# Side-chain substitutions in a minibinder against a DUF1488 family protein

A site that mixes aromatic rings with acidic and basic side chains asks a binder to cover nonpolar surface while accommodating the charges around it. The target here, a DUF1488 family protein from Paraburkholderia, presents such a site to a helical minibinder of 91 residues.

Target sequence: MEAIIEETISEEAPRVLPDKSGVAFCITSGKTSADCVVSIRALEDWFWLPRGADTARVLTTFSDGYGRIRAVAERRVRASSGQHVYLKTDDFRSRG

Starting design: QSLRELFKKNPKKAAELALKAVEKLAKRGLLKEYEIRNGERAREFLRNSDDPDELADLALEIAKVIARKIGLPTDDRSILEAVIKIAEEAQ

A model of the two together, with the target as the first chain:
Amino acid sequence: MEAIIEETISEEAPRVLPDKSGVAFCITSGKTSADCVVSIRALEDWFWLPRGADTARVLTTFSDGYGRIRAVAERRVRASSGQHVYLKTDDFRSRG
Amino acid sequence: QSLRELFKKNPKKAAELALKAVEKLAKRGLLKEYEIRNGERAREFLRNSDDPDELADLALEIAKVIARKIGLPTDDRSILEAVIKIAEEAQ
């Protein structure tokens, strides 16, 4: 029995955007995929990222927080029916 | 089975335990200021979420952060051990 290395998700590797403004990733929501970005500010505010972190630290931080990030992204995709989602700091604060 | 499934059985307790460990580290002066603020943000998220999956994921996330902080691997056993040890320390 193999350890579960990762959940079954789309065939995308998350990547830090060239301008370092966020991490691009893809999710499957229902029958469609969505292109998502989580802002660097949200990672700093909610996910333990120090300011000025290098790419490796950003990706580690994203990986550690992926479950929460994906959940918020999925809700945004369902609420907007959009295929392009940008997650800001406020998307992690409160839902109601 | 997996740690996530274990946490989902009582997700608020799992997240509270993980945050207790963060707070213990803070009391010992082992956290930087941004880590203290992120702990406060994590508690805000805990207060405002009713979703068992989100809360289990919060607990896992914090457990990984703690394990990395104290030099342990981030497999399920190591992160659970790290959180329990720190959260239950008397000091």

All structures and outcomes are computed predictions, and none is an experimental measurement. Each round alters the best design so far and is compared with it, and substitutions are carried forward only where stated. Substituted residues belong to the binder, and their contact partners to the target.

## Round 1: Glu54Asp

Glu54, in the binder's fourth helix, forms a salt bridge with target Arg75. The variant scores above the starting design, and Asp54 is carried forward. Aspartate keeps the same bridge with a shorter side chain, so the contacts do not explain the gain.

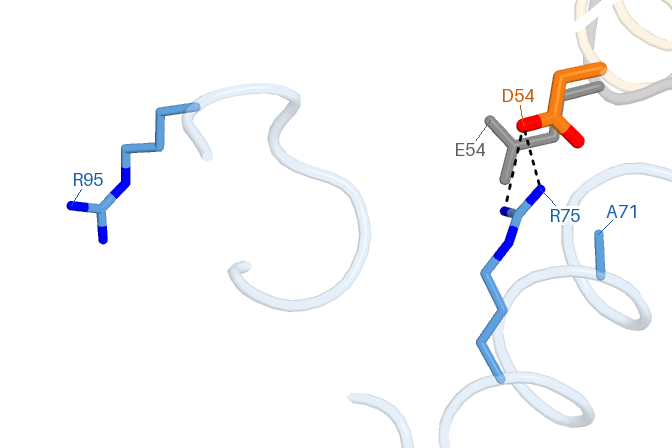
Glu54Asp, with the old side chain in gray, the new one in orange, and target Ala71, Arg75 and Arg95 in blue. In every panel, a dashed line is a polar contact in that particular model; only those that persist from model to model count as bonds in the text.

## Round 2: Asn48Lys

Asn48, in the third helix, rests against target Ser94. Lysine is predicted to be tolerated, without benefit. It touches the same serine, and its charge finds no acidic partner.

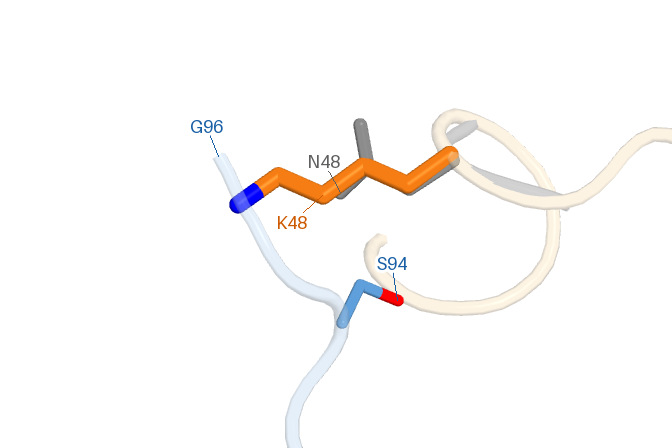
Asn48Lys with target Ser94 and Gly96.

## Round 3: Asn38Ala

Asn38, in the third helix, contacts target Trp48 and hydrogen-bonds to the backbone of Glu44, Trp46, Phe47 and Trp48. The variant scores about level with the best design so far. Alanine loses the hydrogen bonds but still touches Trp48. New packing of binder Glu35 on Trp48, and of binder Glu44 on Trp46, may compensate.

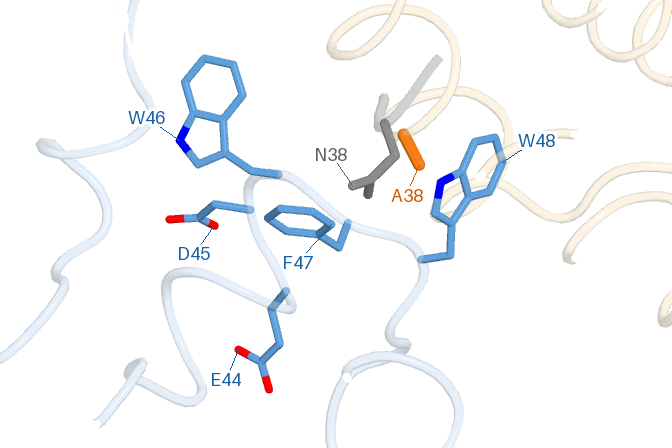
Asn38Ala with target residues Glu44 through Trp48.

## Round 4: Asp50Asn

Asp50 sits in a binder loop and makes no lasting contact with the target. The substitution is neutral in silico. Asparagine is equally unengaged, which probably explains why removing the charge matters little.

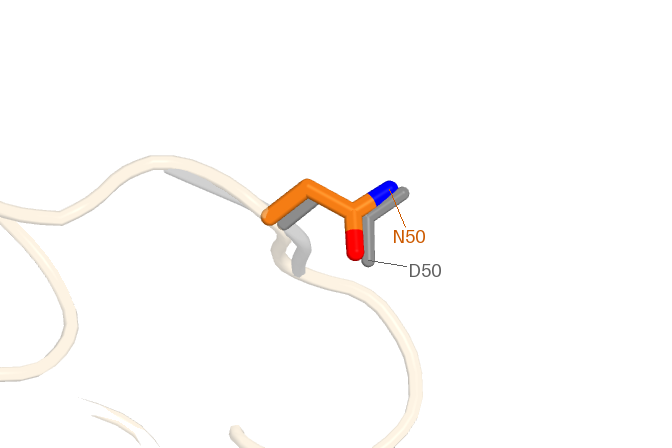
Asp50Asn, with no target residue near enough to be drawn.

## Round 5: Asp50Asn + Glu61Leu

The loop substitution returns alongside one in the fourth helix. There, Glu61 lies against target Phe47, Trp48, Asp64 and Gly65, hydrogen-bonds to Trp48 and forms a salt bridge with Arg68. The pair outperforms the best design so far in silico, and both substitutions are carried forward.

Leu61 contacts Phe47, Trp48 and Asp64, while Asn50 stays unengaged. Binder Arg41 also gains a salt bridge with target Asp45 and no longer sits near the like charge of Arg93. Since Asp50Asn alone is neutral, Glu61Leu probably supplies the gain, plausibly by removing a carboxylate from beside aromatic rings and the acidic Asp64.

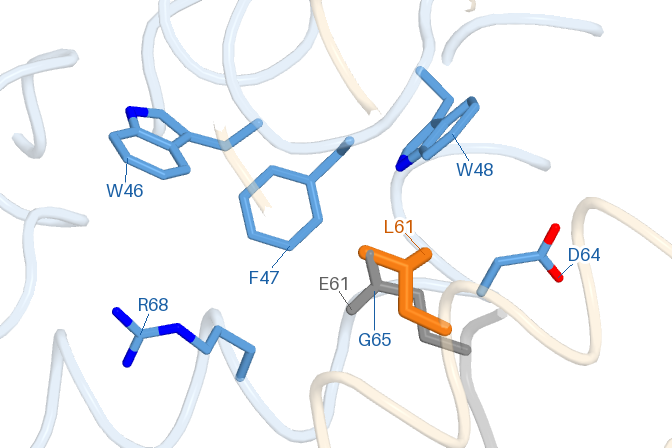
Glu61Leu with target Phe47, Trp48, Asp64, Gly65 and Arg68.

## Round 6: Arg68Thr

The binder's Arg68, in the fourth helix, touches target Thr60 and forms a salt bridge with Asp64. The variant is less likely to bind, by the model. Threonine holds neither contact, probably because it lacks the reach and charge, and binder Phe45 also loses contact with target Trp46.

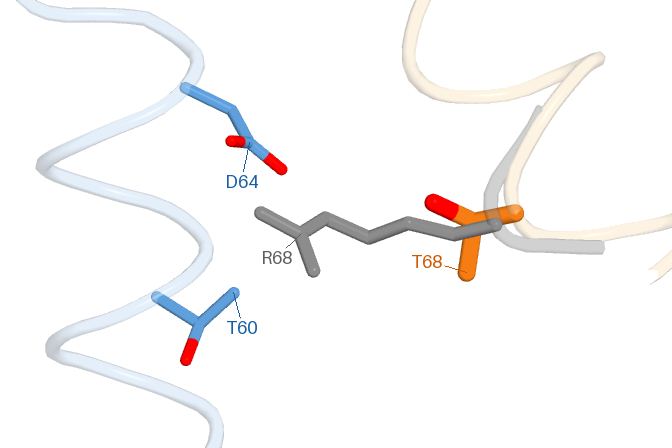
Binder Arg68Thr with target Thr60 and Asp64.

## Round 7: Tyr34Glu

Tyr34, in the third helix, lies along target Trp48, Leu49 and Pro50 and hydrogen-bonds to Arg57. Glutamate is predicted to be tolerated. It makes no stable contact, and binder Val22 leaves Trp48. However, binder Ile62 now meets that tryptophan and Glu35 gains a backbone hydrogen bond to it, which may offset the losses.

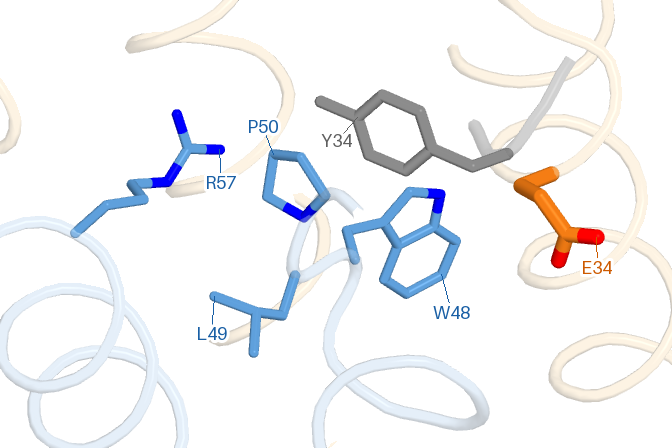
Tyr34Glu with target Trp48, Leu49, Pro50 and Arg57.

## Round 8: Phe45Tyr + Asn48Asp

In the third helix, Phe45 nestles among target Trp46, Arg68, Arg93 and Ser94, and Asn48 makes a backbone hydrogen bond to Ser94. The prediction is essentially unchanged. Tyrosine preserves the ring's contacts, which may be enough, although Asp48 only grazes Ser94 and binder Asp51 loses its salt bridge with target Arg75.

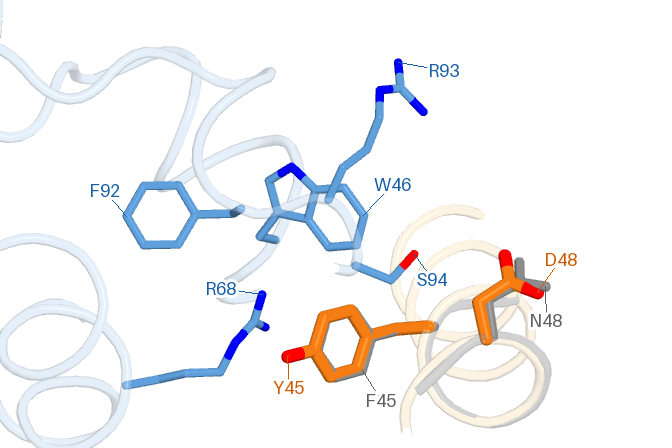
Phe45Tyr + Asn48Asp with target Trp46, Arg68, Phe92, Arg93 and Ser94.

## Round 9: Asp54Asn + Lys64Glu

In the fourth helix, Asp54 by now forms salt bridges with target Arg68 and Arg75, and Lys64 rests on target Asp64. The pair is predicted to be severely damaging. The model cannot place the binder reliably, so the new contacts are unknown. Neutralizing an acid beside arginines and adding one beside an aspartate could each hurt, and their effects cannot be separated.

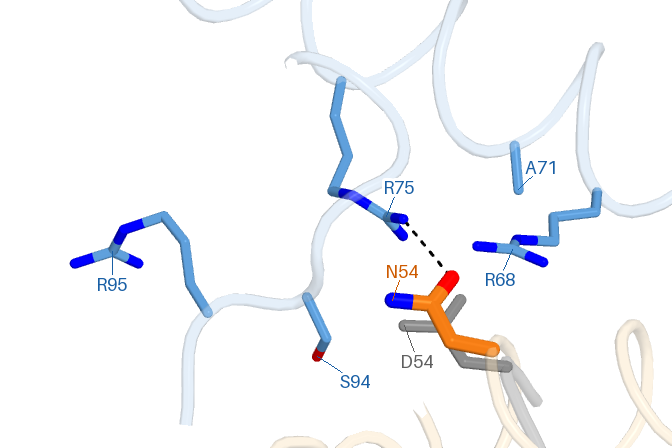
Asp54Asn with target Arg68, Arg75 and Arg95.

## Round 10: Tyr34Phe

This substitution removes the hydroxyl from Tyr34, which hydrogen-bonds to target Arg57 and covers Trp48, Leu49 and Pro50. The variant scores on a par with the best design so far. Phenylalanine keeps the packing without the hydrogen bond, suggesting that the bond is dispensable.

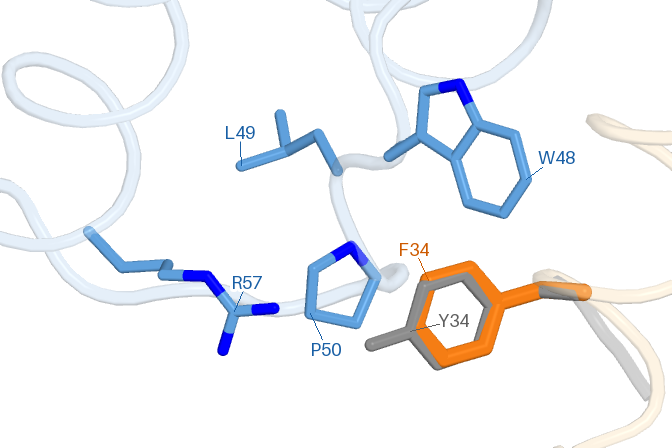
Tyr34Phe with target Trp48, Leu49, Pro50 and Arg57.

## Round 11: Glu35Ala

Glu35, in the third helix, leans on target Trp48. The variant is far less likely to bind, by the model. Alanine loses that contact, binder Tyr34 leaves Leu49, and binder Asn38 loses its hydrogen bonds to the Phe47 and Trp48 backbone. Glu35 may help seat this helix against the target loop. The lost hydrogen bonds alone are an unlikely explanation, given Asn38Ala.

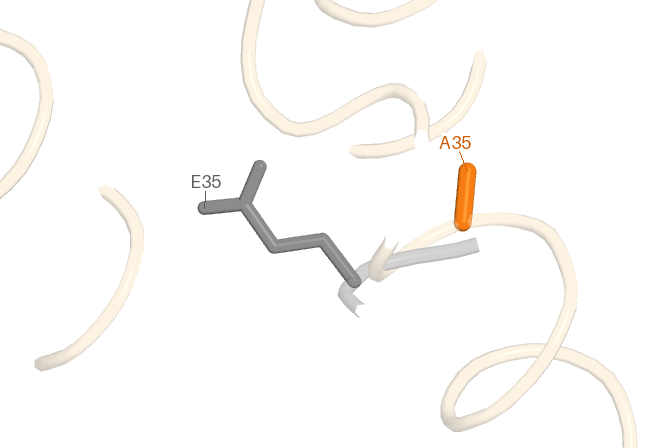
Glu35Ala, with the old binder superimposed on the new pose and no target residue near enough to be drawn.

## Round 12: Asp51Leu

Asp51, in a binder loop, forms a salt bridge with target Arg75. The variant scores far below the best design so far. Leucine finds no lasting partner, the binder shifts, and its Val22, Tyr34 and Phe45 lose contacts with Trp48, Arg57 and Trp46, respectively. Because round 8 loses the same bridge without cost, the trouble may be a hydrophobic side chain disturbing the pose.

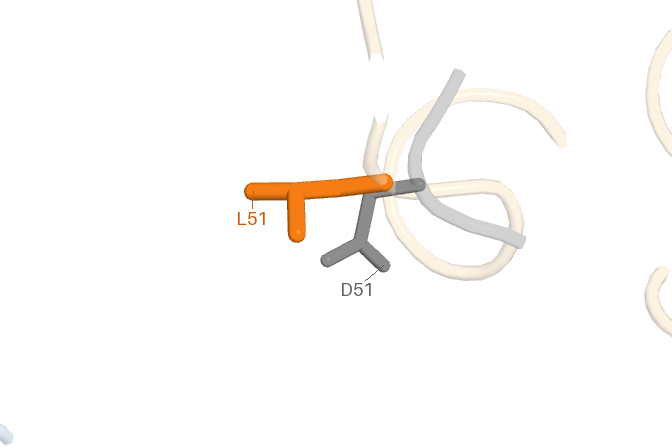
Asp51Leu, with the old binder superimposed on the new pose and no target residue within drawing range.

## Round 13: Asp51Glu + Leu61Lys

Asp51 pairs with target Arg75, while Leu61 sits against Phe47, Trp48 and Asp64. The variant underperforms by a wide margin in silico. No dependable binding pose emerges. Lysine may be costly to bury beside the aromatic rings, but the longer acid at position 51 could also be responsible.

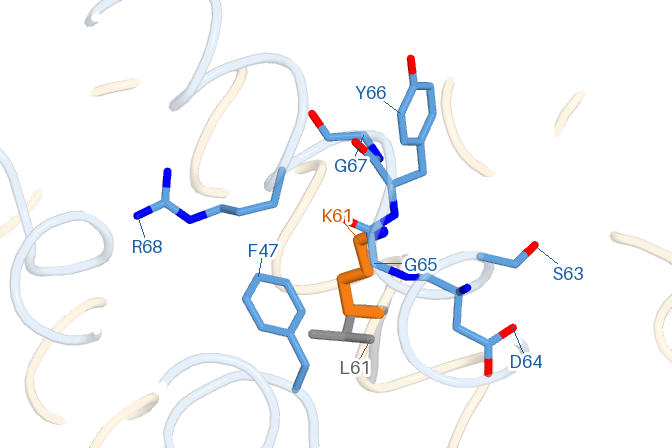
Leu61Lys, with the variant superimposed on the earlier design's pose, beside target Phe47, Asp64, Gly65 and Arg68.

## Round 14: Tyr34Leu

An aliphatic side chain replaces Tyr34, the partner of target Trp48, Leu49, Pro50 and Arg57. The substitution is predicted to be tolerated. Leucine only brushes target Glu44, Leu49, Pro50 and Arg51. As with Tyr34Glu, binder Glu35 and Ile62 make new contacts with Trp48 that may compensate.

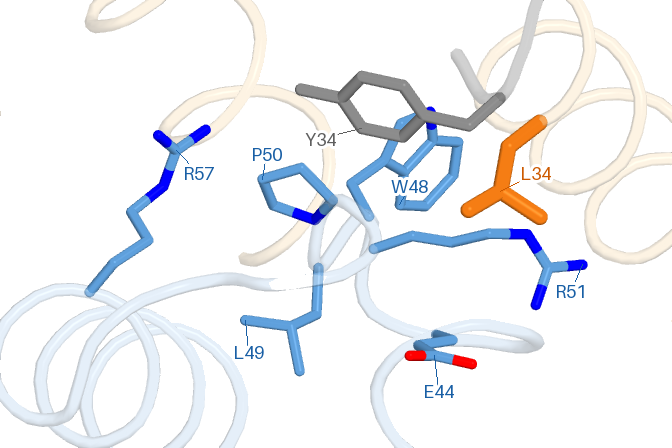
Tyr34Leu with target Glu44, Trp48, Leu49, Pro50, Arg51 and Arg57.

## Round 15: Asn38Ser + Asp54Gly

Asn38 hydrogen-bonds to the target backbone around Trp48, and Asp54 bridges target Arg68 and Arg75. The pair scores below the best design so far. Serine retains only the packing on Trp48, and glycine scarcely reaches Arg68. The earlier tolerance of Asn38Ala points toward position 54, where glycine removes the charge and may loosen the helix, but neither substitution is isolated.

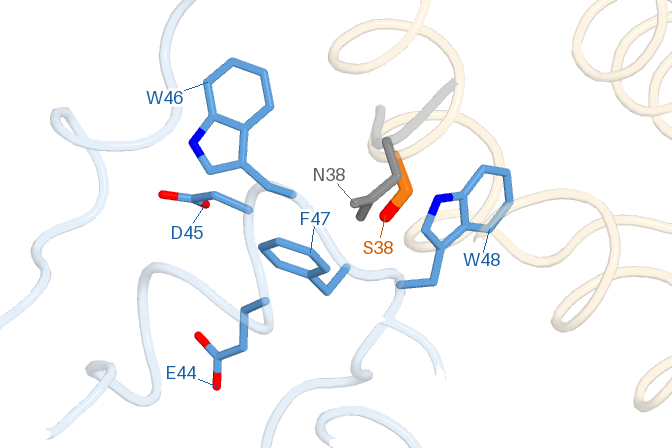
Asn38Ser with target residues Glu44 through Trp48.

## Round 16: Asp54Glu + Ile66Val

Asp54 pairs with target Arg68 and Arg75, whereas Ile66, also in the fourth helix, has no regular target partner. The variant is about as likely to bind, by the model. Glu54 bridges Arg68 and Arg95, Val66 stays unengaged, and binder Asp51 loses its bridge with Arg75. Either acid appears workable here, so aspartate's advantage in round 1 may depend on the surrounding sequence.

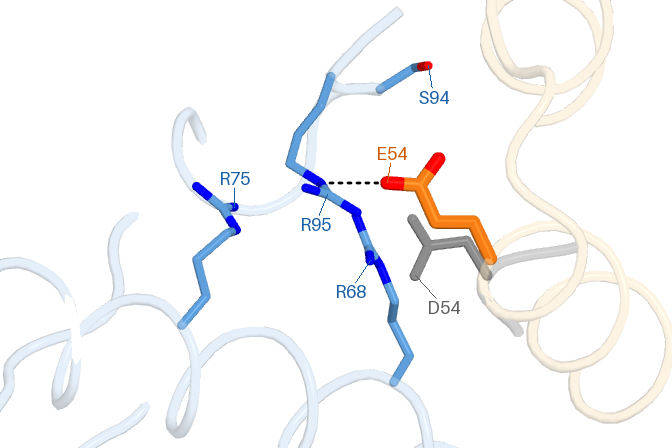
Asp54Glu with target Arg68, Arg75, Ser94 and Arg95.

## Round 17: Tyr34Trp + Asp57Ser

Tyr34 contacts target Trp48, Leu49, Pro50 and Arg57, and Asp57, in the fourth helix, lies against target Gly67 and Arg68. The pair is predicted to be strongly damaging. Tryptophan keeps the packing but not the Arg57 hydrogen bond, serine touches only Arg68, and binder Asp54 loses its bridge to that arginine. The tolerance of other residues at position 34 casts suspicion on Asp57Ser, although tryptophan's bulk cannot be excluded.

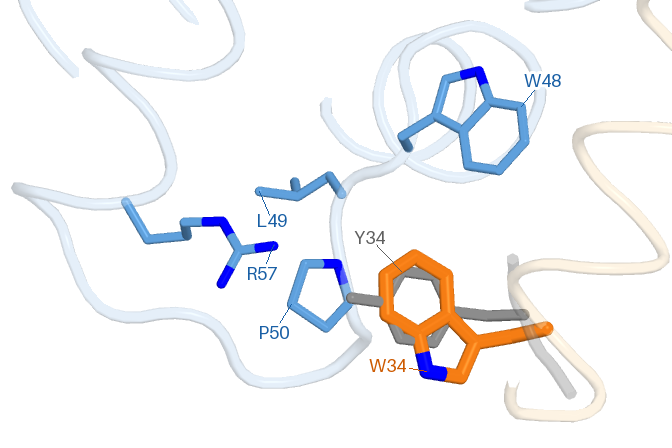
Tyr34Trp with target Trp48, Leu49, Pro50 and Arg57.

## Round 18: Leu61Thr

Leu61 contacts target Phe47, Trp48 and Asp64. The variant scores about the same as the best design so far. Threonine touches Phe47 and Gly65, while binder Ile62 picks up Trp48. This suggests that the gain in round 5 owes more to removing glutamate than to leucine's particular shape.

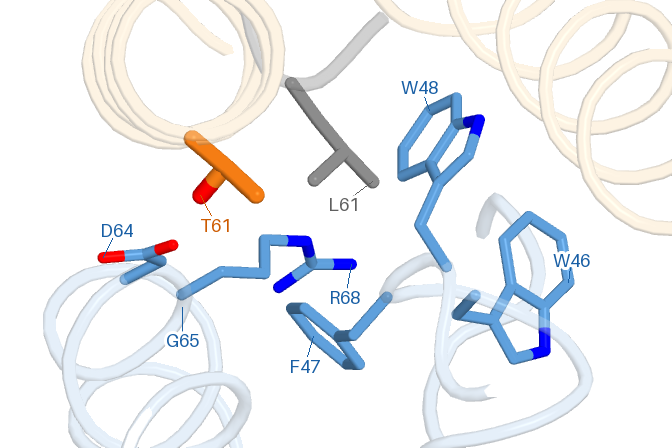
Leu61Thr with target Phe47, Trp48, Asp64 and Gly65.

## The final design

The best design overall comes from round 5 and carries Asp50Asn + Glu54Asp + Glu61Leu. It scores far above the starting design, and its interface is predicted with confidence.

Final sequence: QSLRELFKKNPKKAAELALKAVEKLAKRGLLKEYEIRNGERAREFLRNSNDPDDLADLALLIAKVIARKIGLPTDDRSILEAVIKIAEEAQ

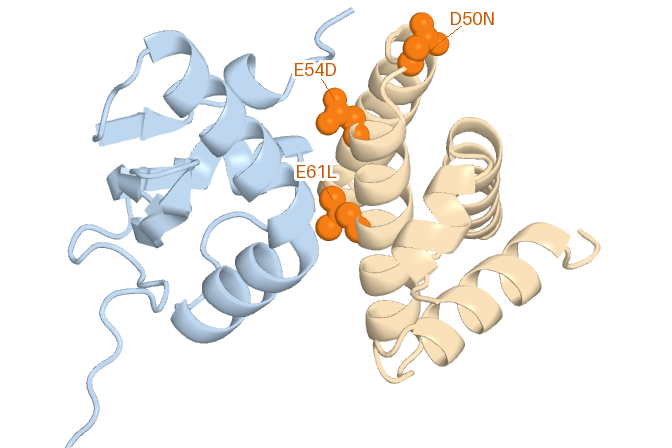
The final complex, with the target in pale blue, the binder in pale orange and side chains that differ from the start as orange spheres.

## What this target wants from a binder

The predictions favor an uncharged residue, leucine or threonine, at binder position 61 beside target Phe47 and Trp48. They also favor keeping Glu35 against Trp48. Binder Val22 and Val65 help cover that tryptophan and Arg41 pairs with target Asp45, though none of these is tested. At position 45, either phenylalanine or tyrosine fits against target Trp46.

Around this aromatic patch, the predictions favor complementary charges: an acid at binder position 54 and aspartate at 51 facing the target's arginines, and arginine at 68 facing target Asp64. Keeping binder Asp57 and Lys64 is prudent, although the evidence for them, as for the need for charge at 54, comes only from paired substitutions.

Binder positions 34, 38, 48 and 50 each accept some change, even at the cost of hydrogen bonds. The single substitutions to avoid are Glu35Ala, Asp51Leu and Arg68Thr, and the predictions also lean against a charged side chain at position 61.